The site on this AMIN domain-containing protein from Bdellovibrionota poses a mixed chemical problem. Its strands expose nonpolar and aromatic side chains, while the adjoining loops are rich in acidic residues, interspersed with basic ones. A binder, here an antibody Fv, has to cover the nonpolar surface without burying charges that lack a partner.

Target sequence: MRIRANGPSLAIMLVIGLTVTAEANITADKVHTVDTKKTNAYIDDGLFVGGDQAVDDVIVRGVRRAPNPGYERIVIDLEGNRNGEPLAIPRPPFYQVAVTPEEKRIVFTIWGKPKLDFDSRKVVALFKKSKIVKNIQLFPRLDEDTWIMVLELKGSTPVEVFELTNPVRIISDIRTDKVKN

Starting Fv: VH: EVQLVESGGDLVKPGGSLKLSCAASGFTISKSWLSWVRQTPDKRLEWVATIAGEESLIYYPDTVKGRFTISRDNAKNTLYLQMSSLKSEDTAMYYCTRRRRRGRRGLGALDYWGQGTSVTVSS VL: NIMMTQSPSSLAVSAGEKVTMNCKSSQSLLAGNSGKSFLAWYQQKPGQSPKLLIYWASTRYSGVPDRFTGSGSGTDFTLTISSVQTEDLAVYYCHQTLNIFILTFGGGTKLEIK

Modelled complex:
Amino acid sequence: MRIRANGPSLAIMLVIGLTVTAEANITADKVHTVDTKKTNAYIDDGLFVGGDQAVDDVIVRGVRRAPNPGYERIVIDLEGNRNGEPLAIPRPPFYQVAVTPEEKRIVFTIWGKPKLDFDSRKVVALFKKSKIVKNIQLFPRLDEDTWIMVLELKGSTPVEVFELTNPVRIISDIRTDKVKN
Amino acid sequence: EVQLVESGGDLVKPGGSLKLSCAASGFTISKSWLSWVRQTPDKRLEWVATIAGEESLIYYPDTVKGRFTISRDNAKNTLYLQMSSLKSEDTAMYYCTRRRRRGRRGLGALDYWGQGTSVTVSS
Amino acid sequence: NIMMTQSPSSLAVSAGEKVTMNCKSSQSLLAGNSGKSFLAWYQQKPGQSPKLLIYWASTRYSGVPDRFTGSGSGTDFTLTISSVQTEDLAVYYCHQTLNIFILTFGGGTKLEIK
């Protein structure tokens, strides 16, 4: 079921007598430019694209996981780097998040020559408690300019990706209530 | 200098198997994104497999999934395509290709192609 | 998948003429707010493998003559050859480069010289 905030004709039918709940909308589009807020626009097969190709030399400060009603939230914390010192950046560097249901996989590809500055053992331990993520690979690299993080899922499910600032974060919400084995 | 040299194309009967090789020189395949792209007799280009990065992330289109296997031997700097359950629709010139490596610029463009190896599937 | 459609499927021109061929994608190839479109063009001469001509819709690959110009943005793209030479006899392909995992190509435009 789809419920959209910006449909001009649908508001008439759906406004009266309904208890508004935040439902996941699964769109037909296969490529999404990420938003700067949660919009509940999920995909179950395709690609999120975001960030800014002008942003470079970033530090990945952490990868966090939090359970929520109906989804797990994954947060990638980012900041700029100036001679080893933190630097505010306006956006993430260019990135993609691929959702491939047949492989039961979410692949984060992050450019900008990222340096990883987190305890990988602590991050892996957080994902052992996950109801949806089977395995996490934190340190695959494609080349010298990119970092790849892979989430292997227990089943395929819709994903939403958006980015926030102050501080800069890439956020992925992975449905736990729509899993297909 | 970057080179990709395919070999192993042959005439095979439907249901048969064939293994293609792509010898790479001038770069290290273990850190590269490599693909097989085929050209059918009507001159259309069709992607058939990708292997990427040290973790060997592998992708196939539905048309070959379960029948074709991409792999590589890093010590020999060689990419492979194992094809099985071959059909007449698999008749094509098979190219190995490399994704452009220079950072964000030209992302995903295929800057090197081998000369191709011909596969014919016919009774 | 992002579908790519090329037109025309073939054309024939005299040497020295200007040639324009088109490529359309089923979804926008603009990524982020960079202003770049993730579209590549390839040239395949008879008996040869494809060669990269243009990436990011309008950036010439190294060694590509100035007569080749890529233009367009979003979903609609054009390859222009300003003064066709006999060695330009080839099939030309577009390729969306936005999805780095799943590769899709246009059907090709065959250029012949009268």

All structures are computed, and every verdict on binding comes from a prediction, not a measurement. Binder residues carry H: (heavy chain) or L: (light chain) and are numbered sequentially along each chain; target residues have no prefix. Each candidate is built on the reference, the best design so far, and compared with it.

## Candidate 1

Benchmarked against the reference, the H:E54D variant ranks higher for predicted binding. In CDR-H2, the glutamate grazes R141, whereas the shorter aspartate grazes P140 and L142. Elsewhere, L:Q27 loses a hydrogen bond to the V31 backbone. These contacts do not explain the gain. The change is kept.

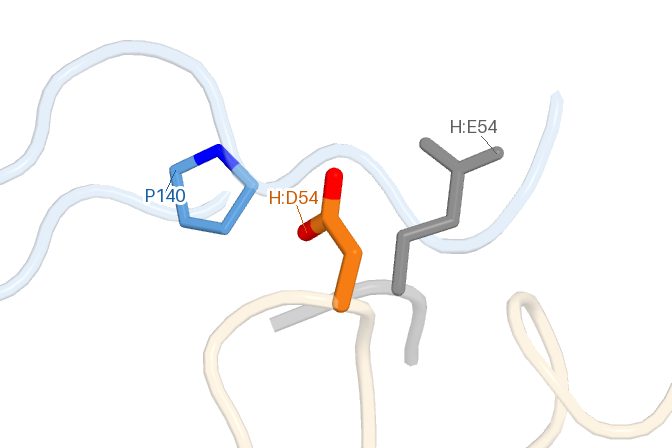
H:E54D near P140, with the old side chain gray, the new one orange and target residues blue. Dashes in these pictures mark polar contacts in a single prediction; some don't hold up in repeat predictions, and the text doesn't count them.

## Candidate 2

With L:F101P, binding would probably be severely compromised. The CDR-L3 phenylalanine packs against A98 and V107 on the target's strands, but the variant cannot be placed with confidence. Proline plausibly fails to fill that space and may also distort the loop. The reference stands.

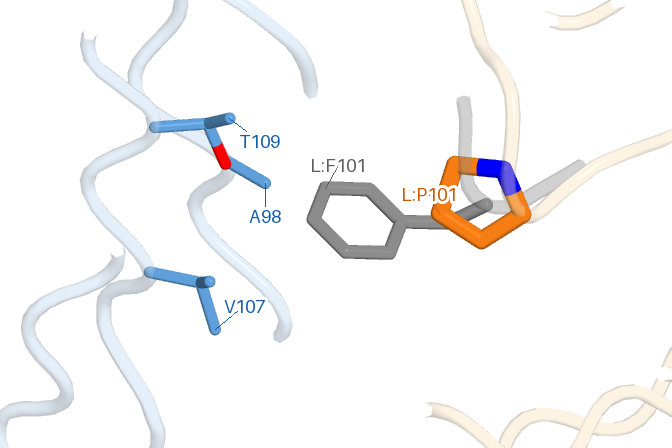
L:F101P laid onto the earlier pose, with A98, V107 and T109.

## Candidate 3

Our model suggests that H:E55S with L:F101I greatly hinders recognition. H:E55, in CDR-H2, has no stable contact in the reference, while L:F101 covers A98 and V107. Again no reliable pose emerges. Loss of the ring is the likelier cause, though the pairing prevents proof. Neither change is kept.

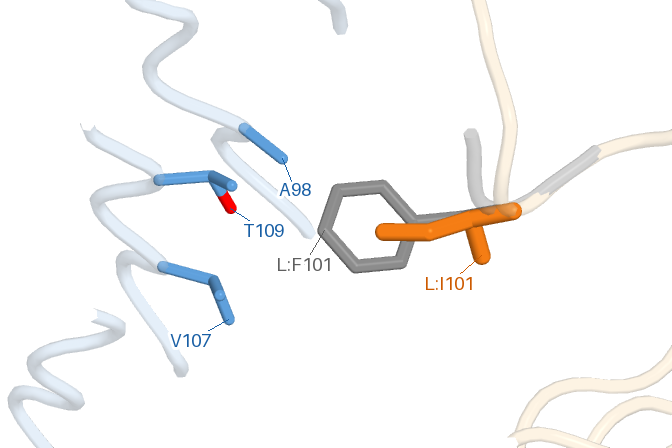
L:F101I laid onto the earlier pose, with A98, V107 and T109.

## Candidate 4

The L:K36T variant is predicted to bind more tightly than the reference. The CDR-L1 lysine only brushes Q53, whereas threonine hydrogen-bonds to it, suggesting that a short polar side chain suits this loop edge. H:R104 also trades a bond to the V55 backbone for packing on A54. The change carries forward.

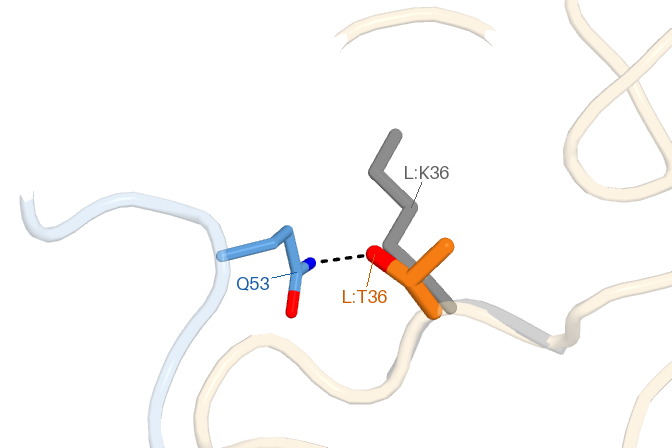
L:K36T beside Q53, with the old binder laid onto the new pose.

## Candidate 5

H:G103R and H:G106P modify CDR-H3, and predicted affinity rises. H:G103 offers only a backbone hydrogen bond to D145. The arginine forms salt bridges with D56 and D57, packs against D145 and bonds backbone to backbone with G112, despite lying near the like-charged K113. Proline packs on F94 and W111, where glycine had no lasting contact.

Charge pairing and ring packing could both contribute, but the pose also shifts, so credit cannot be divided. Both changes are kept.

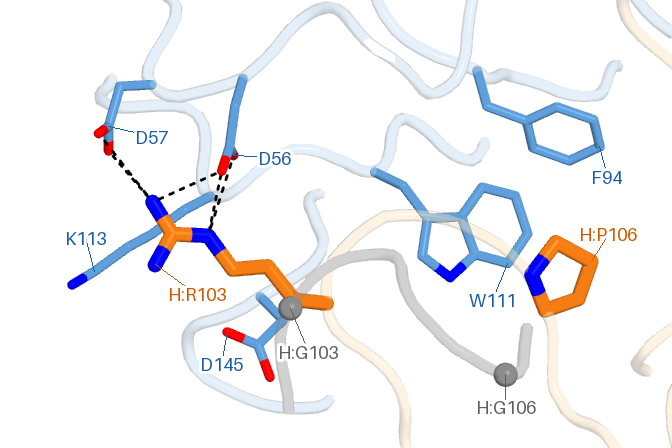
H:G103R and H:G106P with D56, D57, F94, W111, K113 and D145.

## Candidate 6

Against the reference, L:L98F ranks far lower for predicted binding. This CDR-L3 leucine sits against V31, L47 and V49, and a backbone hydrogen bond links it to Q96. Phenylalanine yields no dependable pose, suggesting that the patch needs leucine's shape as well as its nonpolar character. The leucine stays.

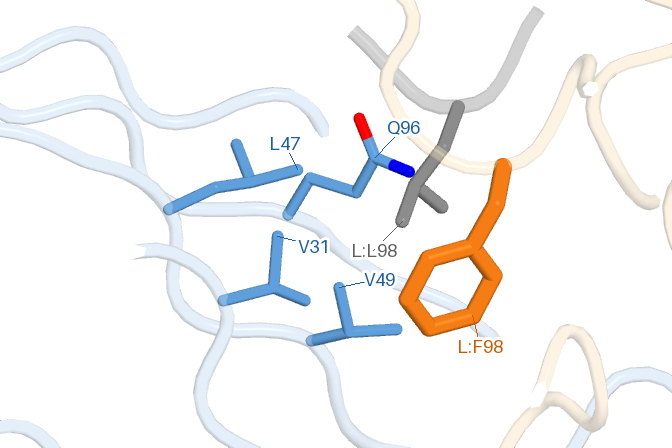
L:L98F with V31, L47, V49 and Q96.

## Candidate 7

If H:G53A, H:P106S, L:S34R and L:T36K were made together, binding would probably weaken. Serine gives up the proline's packing on F94 and W111, and L:R34 only skims D52 and Q53, where L:S34 packed on Q53. The restored L:K36 gains a backbone hydrogen bond with Q53, while H:A53 loses glycine's faint contact with R141 and L142. Lost packing is a plausible cause, but no change is isolated. None is kept.

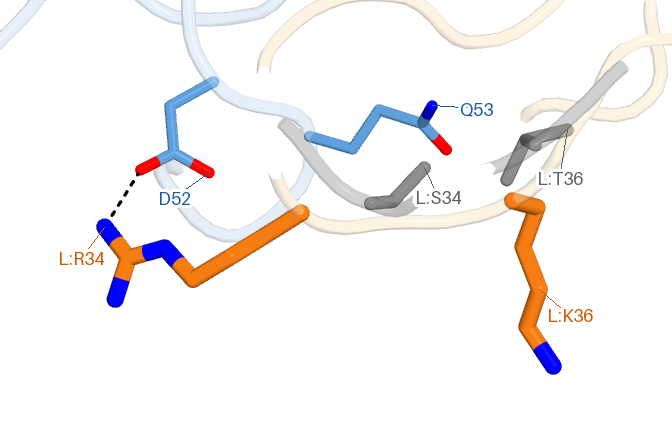
L:S34R and L:T36K with D52 and Q53.

## Candidate 8

The model indicates that combining H:R104N, L:Q27G, L:S34Y and L:N99S strongly impairs recognition. H:N104 replaces a salt bridge to D56 with a hydrogen bond to the Q53 backbone. L:G27 abandons K30 and V31, and L:S99 retains little of asparagine's packing on L47. L:Y34 moves from Q53 to pack on and hydrogen-bond with D52. The new bonds apparently cannot offset the combined losses, and the reference is retained.

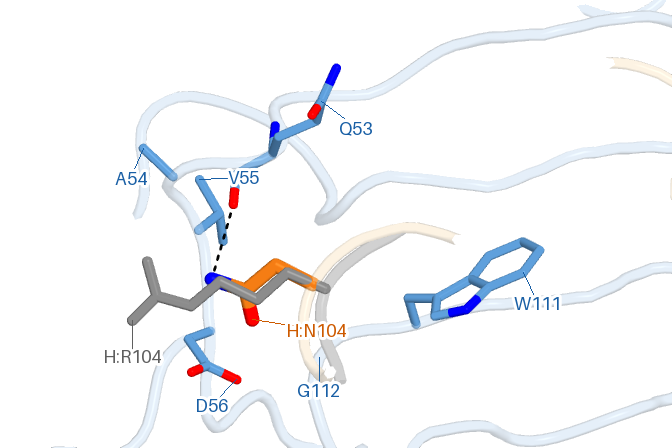
H:R104N with Q53, A54, V55, D56, W111 and G112.

## Candidate 9

The variant carrying H:I58W, L:N33E and L:F38I is expected to bind about as tightly as the reference. Tryptophan preserves the backbone bond to target R105 and adds packing on it. L:E33 exchanges a hydrogen bond to D52 for a salt bridge with R91, but L:I38 loses the phenylalanine's contact with F94. Gains and losses may cancel. The changes are not adopted.

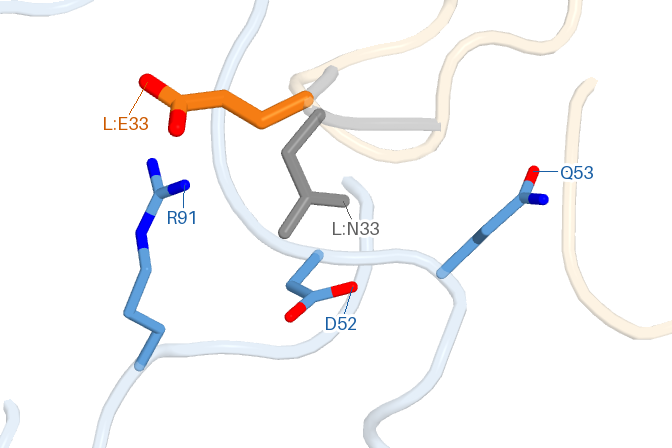
L:N33E with D52, Q53 and R91.

## Candidate 10

With H:R101K in CDR-H3, predicted affinity holds roughly steady. Both side chains are positive and both pack against D143, which probably explains the tolerance. The reference keeps its arginine.

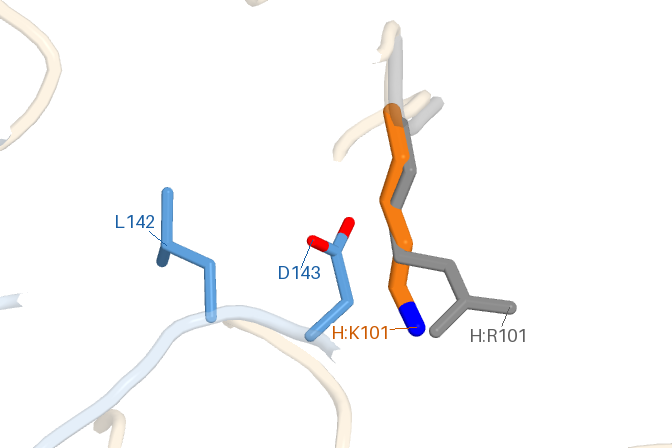
H:R101K with L142 and D143.

## Candidate 11

Compared with the reference, the H:G53L, L:G32I and L:F101N variant ranks lower for predicted binding. H:L53 gains packing on L142, and L:I32 swaps weak contacts with V49, G51 and F94 for a weak one with T33. L:N101 no longer packs on V107 and merely grazes A98, while H:L57 and H:Y59 lose packing too. The result fits a preference for the ring at L:101 without isolating it. All three are dropped.

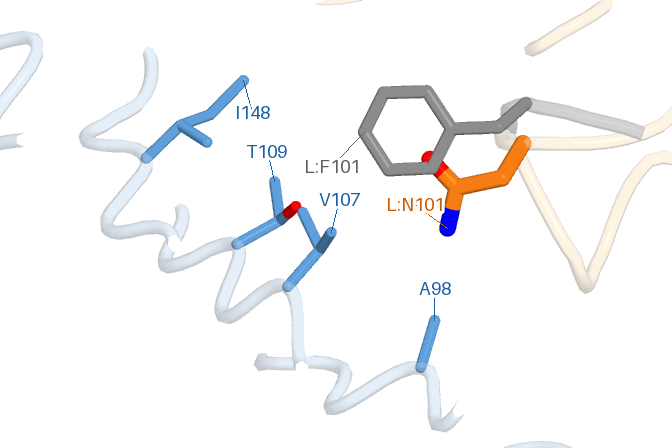
L:F101N with A98, V107, T109 and I148.

## Candidate 12

Introducing H:P106I would probably compromise binding. Proline packs on F94 and W111, whereas isoleucine only brushes them and Q53, and H:R103 loses packing on D56. Since serine also loses this aromatic contact, proline's compact ring or its restraint on the loop seems to matter more than nonpolar bulk. Proline is retained.

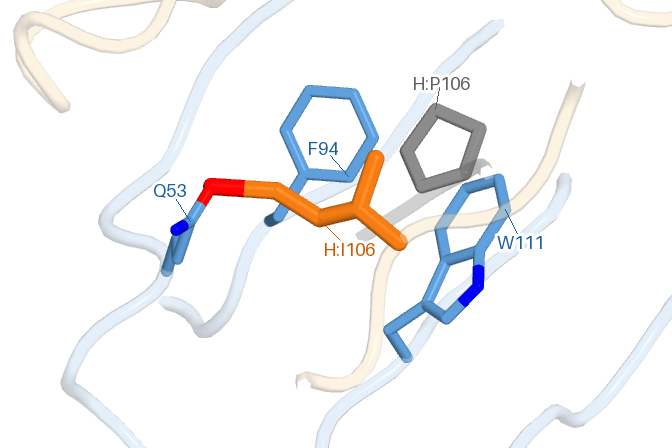
H:P106I with Q53, F94 and W111.

## Candidate 13

Our model suggests that H:I29F, H:R101K, L:N33G and L:I102K together enhance recognition. In CDR-L3, L:K102 packs on T100 and forms a salt bridge with E103, where isoleucine had no stable contact. L:G33 gives up the hydrogen bond to D52, H:K101 only grazes D143 through D145, and neither residue at H:29 engages the target. The new charge pair is a plausible but untested explanation. All four carry forward.

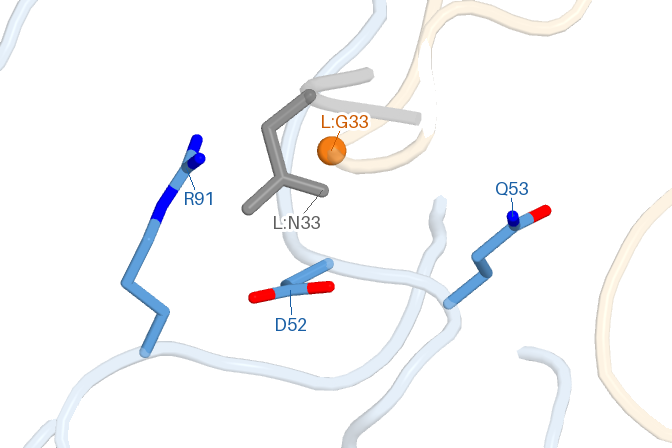
L:N33G with D52, Q53 and R91.

## Candidate 14

The variant with H:R105L and L:L98Q is predicted to bind far less tightly than the reference. H:R105 hydrogen-bonds to Q53 and packs on it and F94, while L:L98 covers V31 and V49. The variant has no trustworthy pose. A polar amide probably suits those valines poorly, but losing the arginine may matter as well. Both changes are discarded.

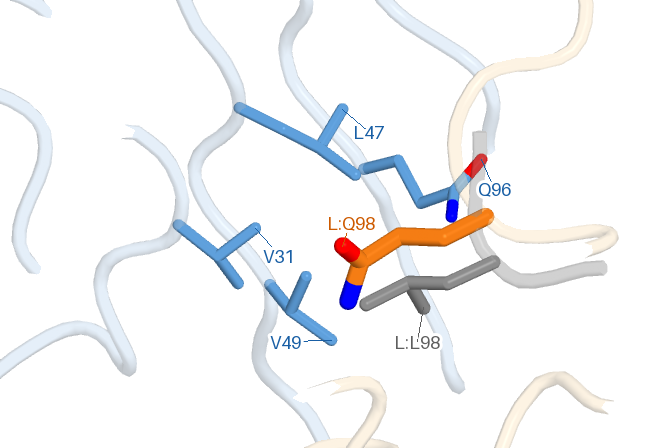
L:L98Q with V31, L47, V49 and Q96.

## Candidate 15

H:A52I, H:L107T and L:N99D are introduced, and predicted affinity rises. H:I52 trades alanine's packing on L142 for slight contact with I148. Neither residue at H:107 makes a steady contact, and L:D99 packs on L47 as asparagine did. The gain may therefore be indirect: H:K101 now forms a salt bridge with D143, H:L57 reaches I148 and L:I100 regains T109, although L:K102 leaves T100. All three are kept.

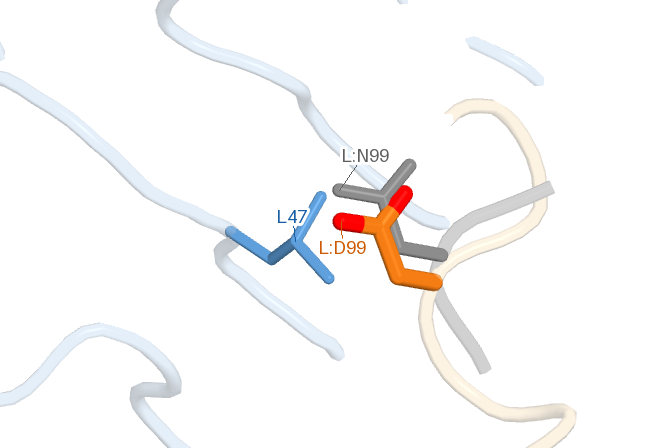
L:N99D beside L47.

## What the target asks of a binder

Candidate 15 is the best design overall, with a confidently modelled interface and predicted binding far above the start. It carries H:I29F, H:A52I, H:E54D, H:R101K, H:G103R, H:G106P, H:L107T, L:N33G, L:K36T, L:N99D and L:I102K.

Its sequence: VH: EVQLVESGGDLVKPGGSLKLSCAASGFTFSKSWLSWVRQTPDKRLEWVATIIGDESLIYYPDTVKGRFTISRDNAKNTLYLQMSSLKSEDTAMYYCTRRRKRRRRPTGALDYWGQGTSVTVSS VL: NIMMTQSPSSLAVSAGEKVTMNCKSSQSLLAGGSGTSFLAWYQQKPGQSPKLLIYWASTRYSGVPDRFTGSGSGTDFTLTISSVQTEDLAVYYCHQTLDIFKLTFGGGTKLEIK

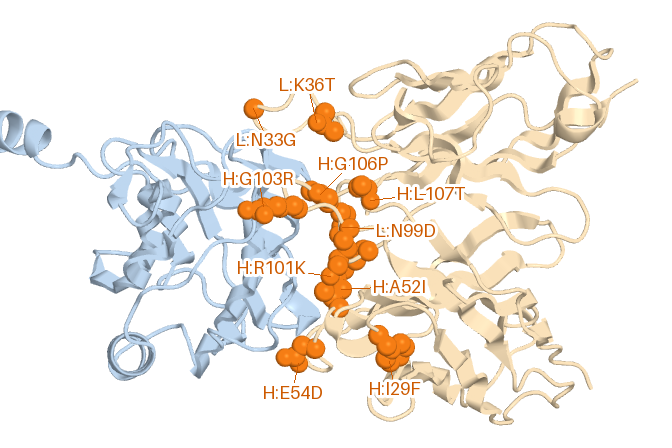
The whole final complex, with the target pale blue, the binder pale orange and side chains that differ from the start as orange spheres.

The predictions favor closely fitted nonpolar side chains over the target's strands and aromatic patch. Single changes best support leucine at L:98 against V31 and V49, phenylalanine at L:101 against A98 and V107, and proline at H:106 against F94 and W111. L:I100 and H:L57 extend this cover.

At the acidic loops, the predictions favor positive charge: arginine at H:103 and H:104 for D56 and D57, and lysine or arginine at H:101 for D143, though no candidate isolates the value of these charges. Small polar residues at L:34 and L:36 suit the Q53 edge. The L:T36 hydrogen bond and L:K102 salt bridge do not persist in the final model, so they are less certain guides.

The modelled results argue against an aromatic or polar residue at L:98, removing the ring at L:101 and replacing H:P106, even with another nonpolar side chain.